# A minibinder on the surface of lumazine synthase

The binder covered a surface of 6,7-dimethyl-8-ribityllumazine synthase from a Gammaproteobacteria bacterium, where two helices and neighbouring loops present aromatic side chains among polar groups. All structures and binding effects described here were computed from models, and none was measured.

Target: MSKEKYNILVISSEFNEDIVNNLYVGVKKCFENKKVLADIKEIKVPGAFELPYMAKQALDNNSKNIDCIITLGCVIKGETAHFEFISSACANALAQLTLQSKVPIMFGVITTYNKSQALDRSKTNFDNKDNLNIGYNVANAAIKTLITLKEI

Starting binder: GFFVFKGSMKDMTPEDLEKYYRHMYQWYLSLLEKAGSKELVEKLKKKFEAFLKDFRENGAKLTPKENIFAFYDFMGDFLVEDGALPVVLAALQ

Each variant was compared with its parent, the best design up to that point.

## The edge at target Phe85

With Val80→Glu in place, the binder was predicted to outbind the starting design. Valine, on the binder's third helix, had rested against target Phe85. Glutamate kept that contact and added a hydrogen bond to target His82, so its longer, polar side chain may have suited this mixed edge. The variant became the parent.

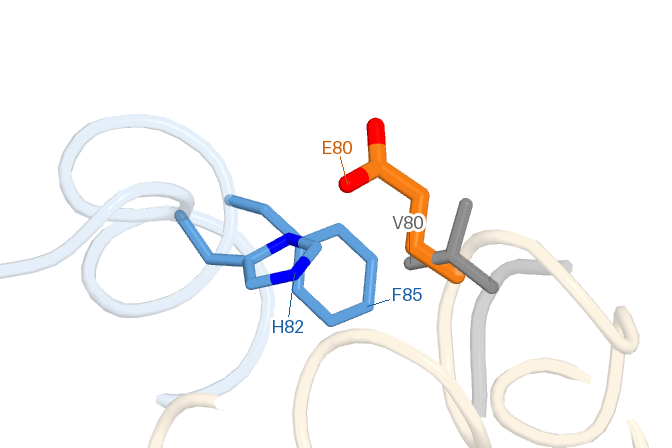
Val80→Glu beside target His82 and Phe85, with the old side chain gray, the new one orange and target residues blue. The close-ups each come from a single predicted structure, whose polar contacts are dashed; some don't hold up in repeat predictions, and the text doesn't count them.

The modelled grip of the Glu81→Asp + Leu85→Lys variant was far looser than the parent's. Binder position 81 had little target contact with either residue. On the fourth helix, lysine exchanged leucine's packing against target Phe85 and Ala89 for a hydrogen bond to target Ser88. Losing that nonpolar contact was the likelier cause, although neither mutation was tested alone.

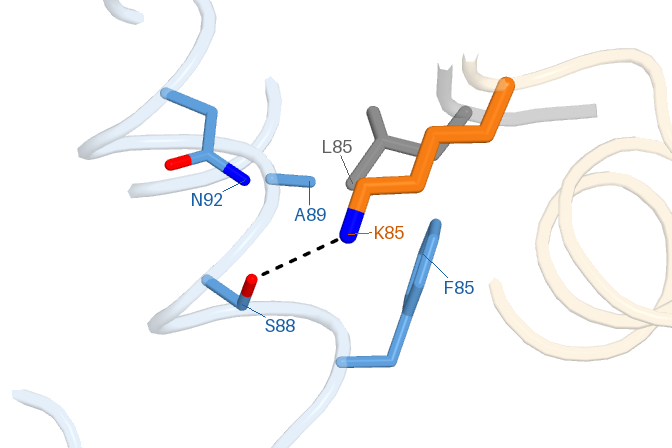
Leu85→Lys near target Phe85, Ser88 and Ala89.

## The central pocket and its outskirts

The next change was Tyr72→Phe + Glu81→Lys, and the computed outcome was a steep decline. Binder Tyr72, on the third helix, sat among target Phe15, Phe49 and Ile86 and hydrogen-bonded to Glu50 and the Gly47 backbone. Phenylalanine kept most of the packing but neither bond. Binder Lys81 only grazed the target, and its share of the loss was unclear.

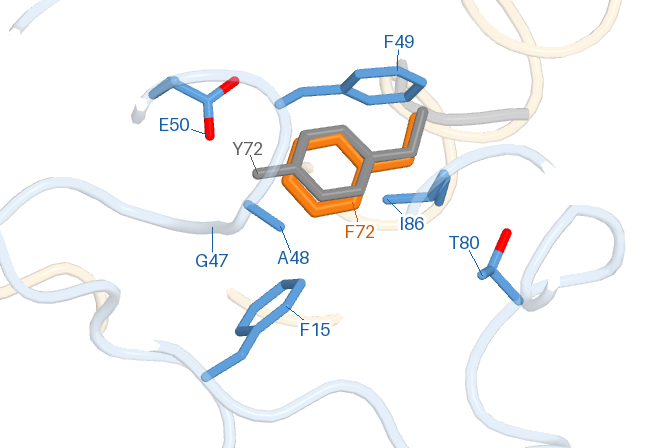
Tyr72→Phe among target Phe15, Gly47, Phe49 and Glu50.

The predicted affinity of the Leu92→Ile variant came out about even with the parent's. Leucine, ending the fourth helix, touched target Ala93 and made a backbone hydrogen bond to Gln100. Isoleucine lost that bond but added packing against target Gln96 and Leu97, perhaps in compensation. The parent was retained.

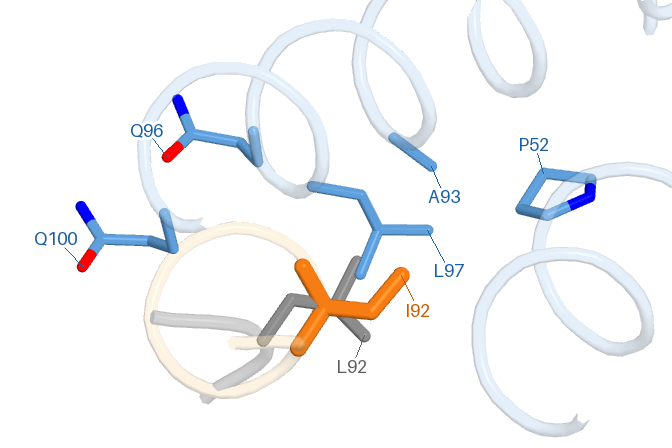
Leu92→Ile beside target Ala93, Gln96, Leu97 and Gln100.

Carrying Met9→Ile, the binder appeared in the models to outbind the parent. In the binder's N-terminal loop, both residues packed against target Glu14, Phe15 and Pro46 and made a backbone hydrogen bond to Glu14. These unchanged contacts did not explain the gain, though binder Phe69 and Tyr72 now reached target Thr80. The mutation was carried forward.

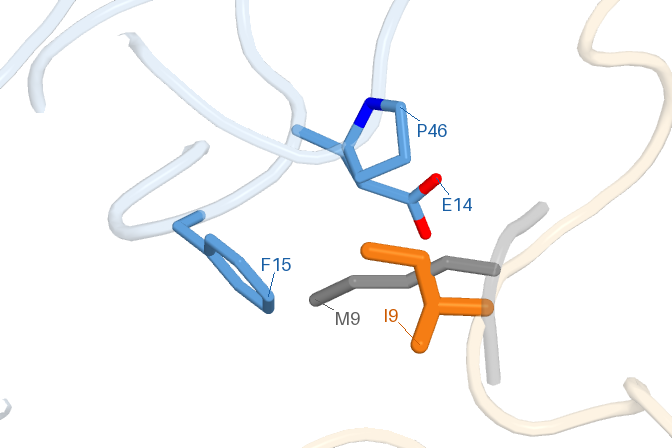
Met9→Ile against target Glu14, Phe15 and Pro46.

## The third helix over target Phe15 and Phe49

The Tyr72→His + Glu80→Gln variant had a looser predicted grip than its parent. The smaller histidine still bonded to target Glu50, but lost the Gly47 backbone bond and the packing against Thr80 and Ile86. Glutamine stayed on target Phe85 without bonding to His82. Either mutation could have been responsible.

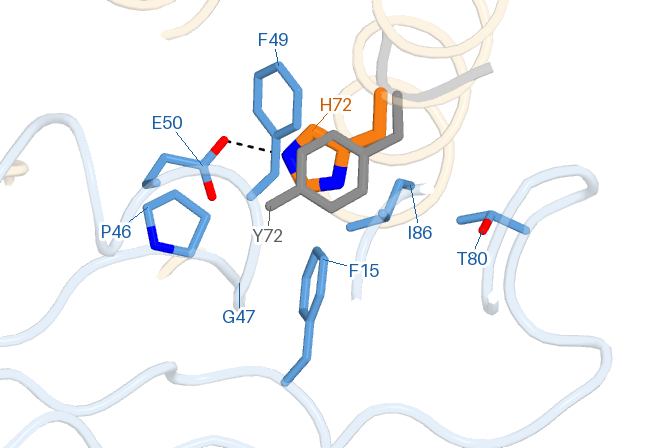
Tyr72→His among target Phe15, Phe49, Glu50 and Ile86.

For Phe69→Met + Gly76→Ala, the computed outcome was an improvement. Methionine touched the same target residues as phenylalanine: Phe15, Glu79 and Thr80. Glycine had scarcely reached the target, whereas alanine's methyl group packed against Phe49, His82 and Phe85, plausibly filling a gap. Binder Tyr72 gained a hydrogen bond to the target Phe49 backbone, while binder Glu80 lost its bond to His82. Both mutations entered the parent.

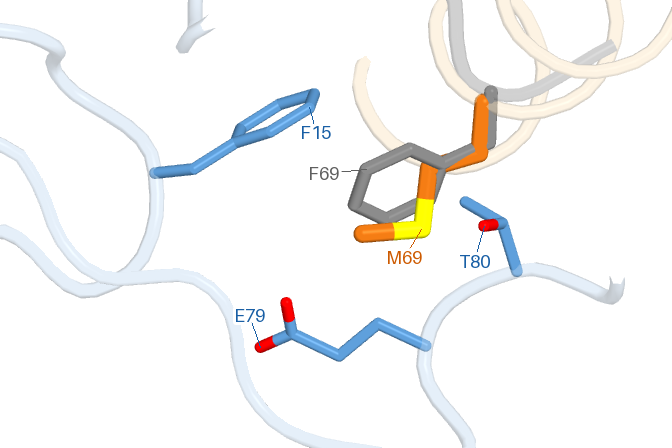
Phe69→Met beside target Phe15, Glu79 and Thr80.

With Tyr72→Phe alone, predicted affinity fell behind the new parent's. The ring stayed against target Phe15 and Phe49 but left Ile86, and the hydrogen bonds to Glu50 and the Gly47 and Phe49 backbones disappeared. Since only the hydroxyl had been removed, that group probably anchored the ring in the pocket.

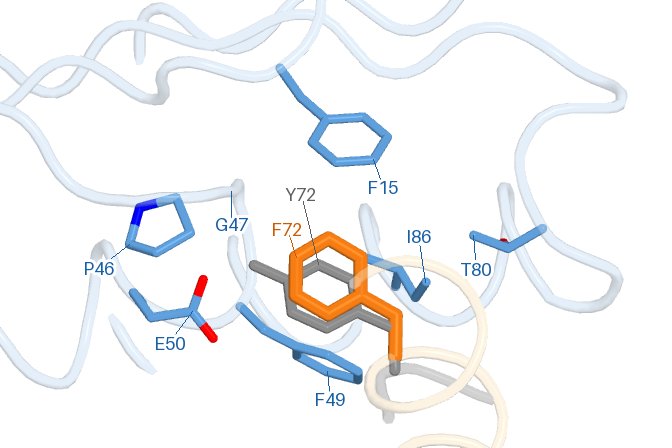
Tyr72→Phe among target Phe15, Gly47, Phe49 and Glu50.

With Tyr72→Arg in place, the binder was predicted to underperform the parent. Arginine kept contact with target Phe15, Phe49 and Ile86, but bonded to the Glu79 backbone in place of tyrosine's partners and formed no salt bridge with Glu50. The pocket seemed to favor a ring that also supplied a well-placed hydroxyl.

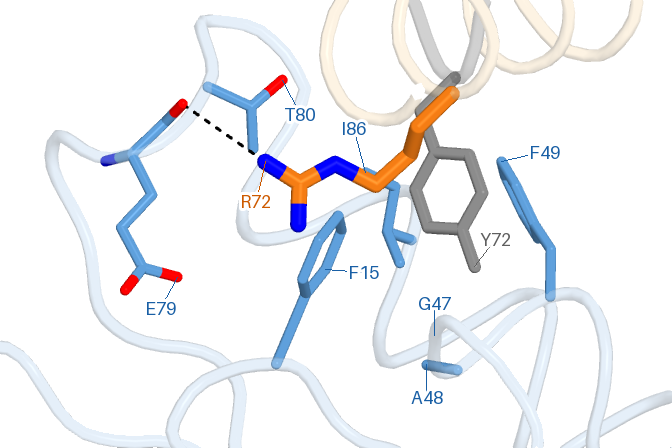
Tyr72→Arg among target Phe15, Phe49, Glu79 and Ile86.

## The rim at target Gln96 and the aromatic patch

The Leu92→Val variant's modelled grip was looser than the parent's. Valine touched only target Gln96, giving up the Ala93 contact and the backbone bond to Gln100. Isoleucine had lost that bond without penalty, so valine's shorter reach was the more plausible explanation.

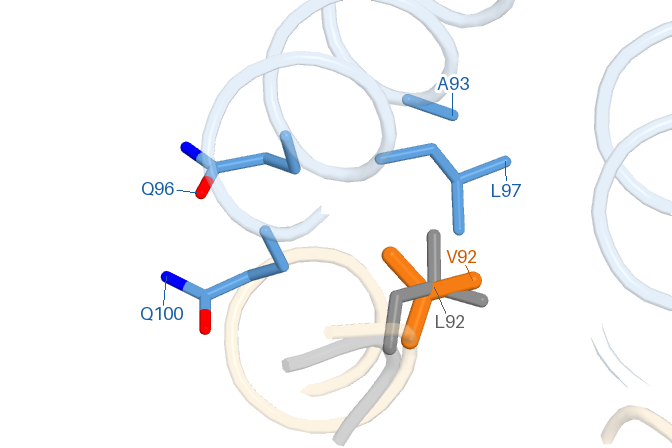
Leu92→Val near target Ala93, Gln96 and Gln100.

Ala76→Gly + Gln93→Arg produced a decline in computed binding. Glycine withdrew the methyl group from target Phe49, His82 and Phe85. At the binder's C-terminus, arginine lay against target Gln100 and lacked glutamine's hydrogen bond to Gln96. This variant could not separate the two effects.

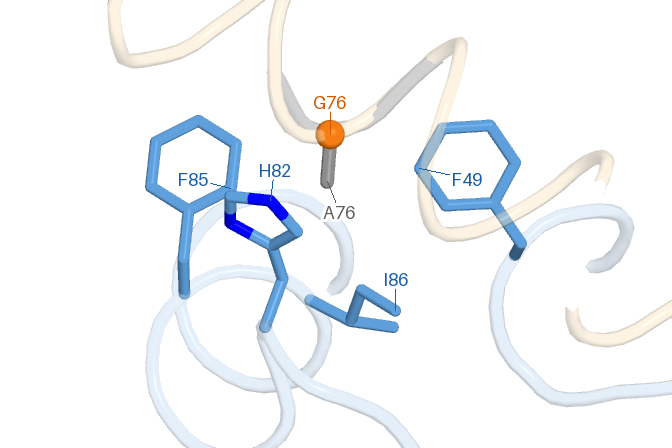
Ala76→Gly facing target Phe49, His82 and Phe85.

The predicted affinity of the Gln93→Tyr variant came out behind the parent's. Tyrosine only brushed target Lys56 and Gln100 and, like arginine, made no bond to Gln96. Glutamine's amide was probably better matched to this polar rim.

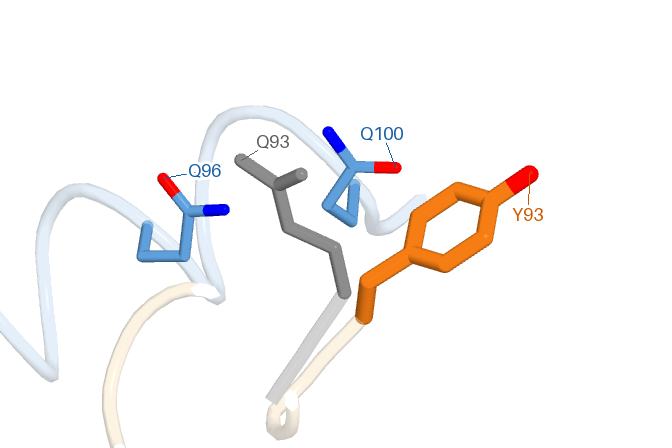
Gln93→Tyr near target Gln96 and Gln100.

## The flanks at target Pro46 and His82

With Ile68→Trp, the binder appeared to underperform the parent in the models. On the third helix, tryptophan touched target Phe15 and Pro46 just as isoleucine had, while binder Tyr72 lost contact with target Ile86. The bulky ring may have disturbed its neighbour without gaining partners of its own.

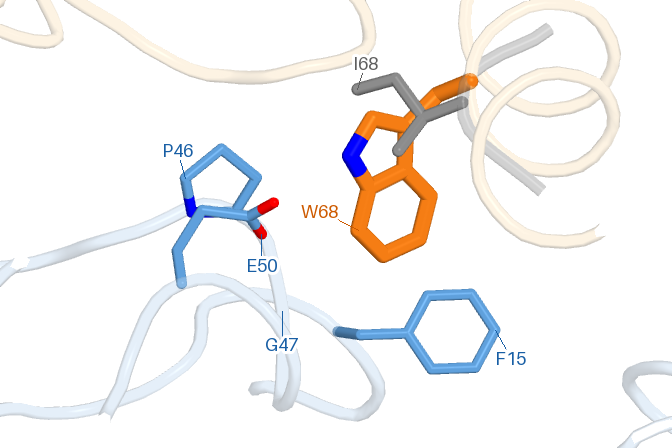
Ile68→Trp against target Phe15 and Pro46.

The computed grip of the Phe5→His + Leu92→Met variant was looser than the parent's. In the binder's N-terminal loop, phenylalanine had covered target Val45 and Pro46, which the more polar histidine left. Methionine kept target Ala93 and added Leu97, but lost the backbone bond to Gln100. The uncovered nonpolar patch may have mattered more, though neither mutation was isolated.

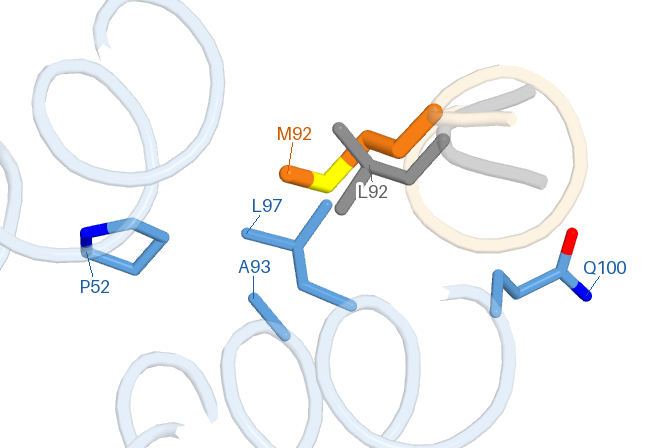
Leu92→Met beside target Ala93, Leu97 and Gln100.

The change Asp73→Val + Ala76→Met led to a predicted decline. Aspartate, on the third helix, had hydrogen-bonded to target His82 and the Ala81 backbone, which valine's side chain could not do. Methionine kept alanine's partners and added target Ile86. The lost bonds, crowding by methionine, or both could have outweighed that contact.

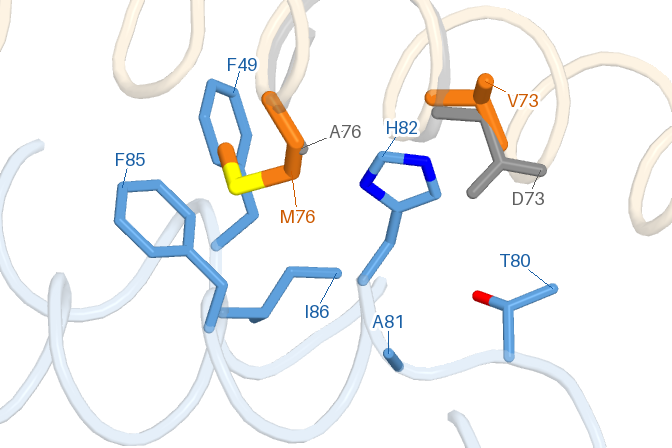
Asp73→Val + Ala76→Met near target Phe49, Ala81, His82 and Phe85.

With Ala76→Gly alone, modelled affinity came out behind the parent's. Packing against target Phe49, His82 and Phe85 became marginal. Binder Glu80 regained its bond to His82, but binder Asp73 lost its own, and Tyr72 lost its bond to the target Phe49 backbone. This reversal showed that alanine contributed in its own right, probably through packing and perhaps by steadying the helix.

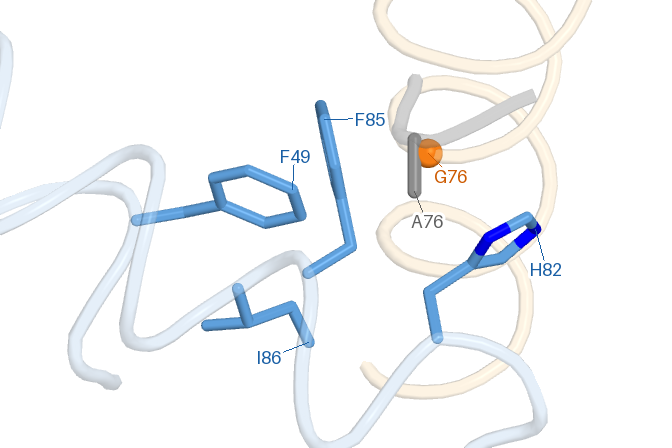
Ala76→Gly facing target Phe49, His82, Phe85 and Ile86.

With Ile68→Ser + Met69→Gly in place, the binder was predicted to underperform the parent by a wide margin. The two small residues largely vacated target Phe15, Pro46, Glu79 and Thr80, and binder Ile9 also lost Phe15. Binder Lys65 gained a salt bridge to target Glu79 and a hydrogen bond to Asn16, which apparently could not replace the nonpolar packing.

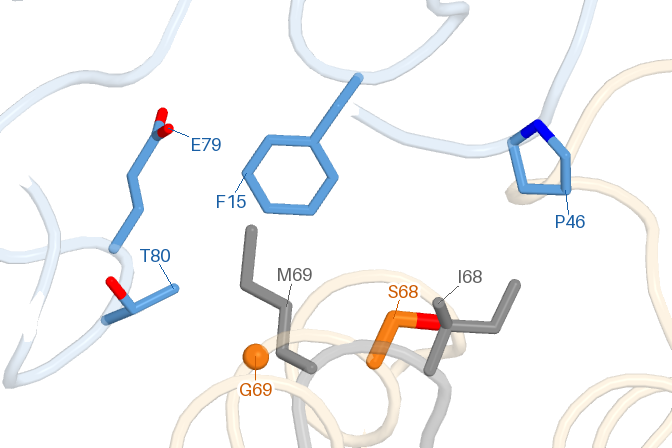
Ile68→Ser + Met69→Gly near target Phe15, Pro46, Glu79 and Thr80.

## The interface as a whole

The best design carried Met9→Ile + Phe69→Met + Gly76→Ala + Val80→Glu. It had a confidently modelled interface and was predicted to bind far better than the starting design.

Final binder: GFFVFKGSIKDMTPEDLEKYYRHMYQWYLSLLEKAGSKELVEKLKKKFEAFLKDFRENGAKLTPKENIMAFYDFMADFLEEDGALPVVLAALQ

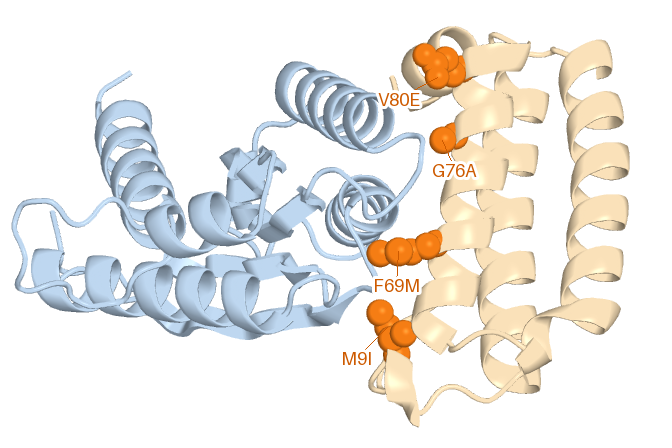
The final complex, with the target pale blue, the binder pale orange and side chains that differ from the start as orange spheres.

At the centre, the predictions favored tyrosine at binder position 72, packed between target Phe15 and Phe49 and hydrogen-bonded to Glu50 and the nearby backbone. Beside it they favored alanine at 76, against target Phe49, His82 and Phe85, and medium-sized nonpolar side chains at 9, 68 and 69, around target Phe15. Methionine's separate contribution at 69 remained unresolved.

Farther out, they favored leucine or isoleucine at binder position 92, glutamine at 93 and glutamate over valine at 80, although the glutamate's bond to target His82 did not persist. Paired mutations also suggested keeping binder Phe5 and Leu85 on their nonpolar patches and Asp73 as a hydrogen-bond partner for the target His82 loop.

The predictions argued against replacing binder Tyr72, against glycine at 76, valine at 92 and bulky rings at 68 or 93, and against trading nonpolar packing for new polar contacts.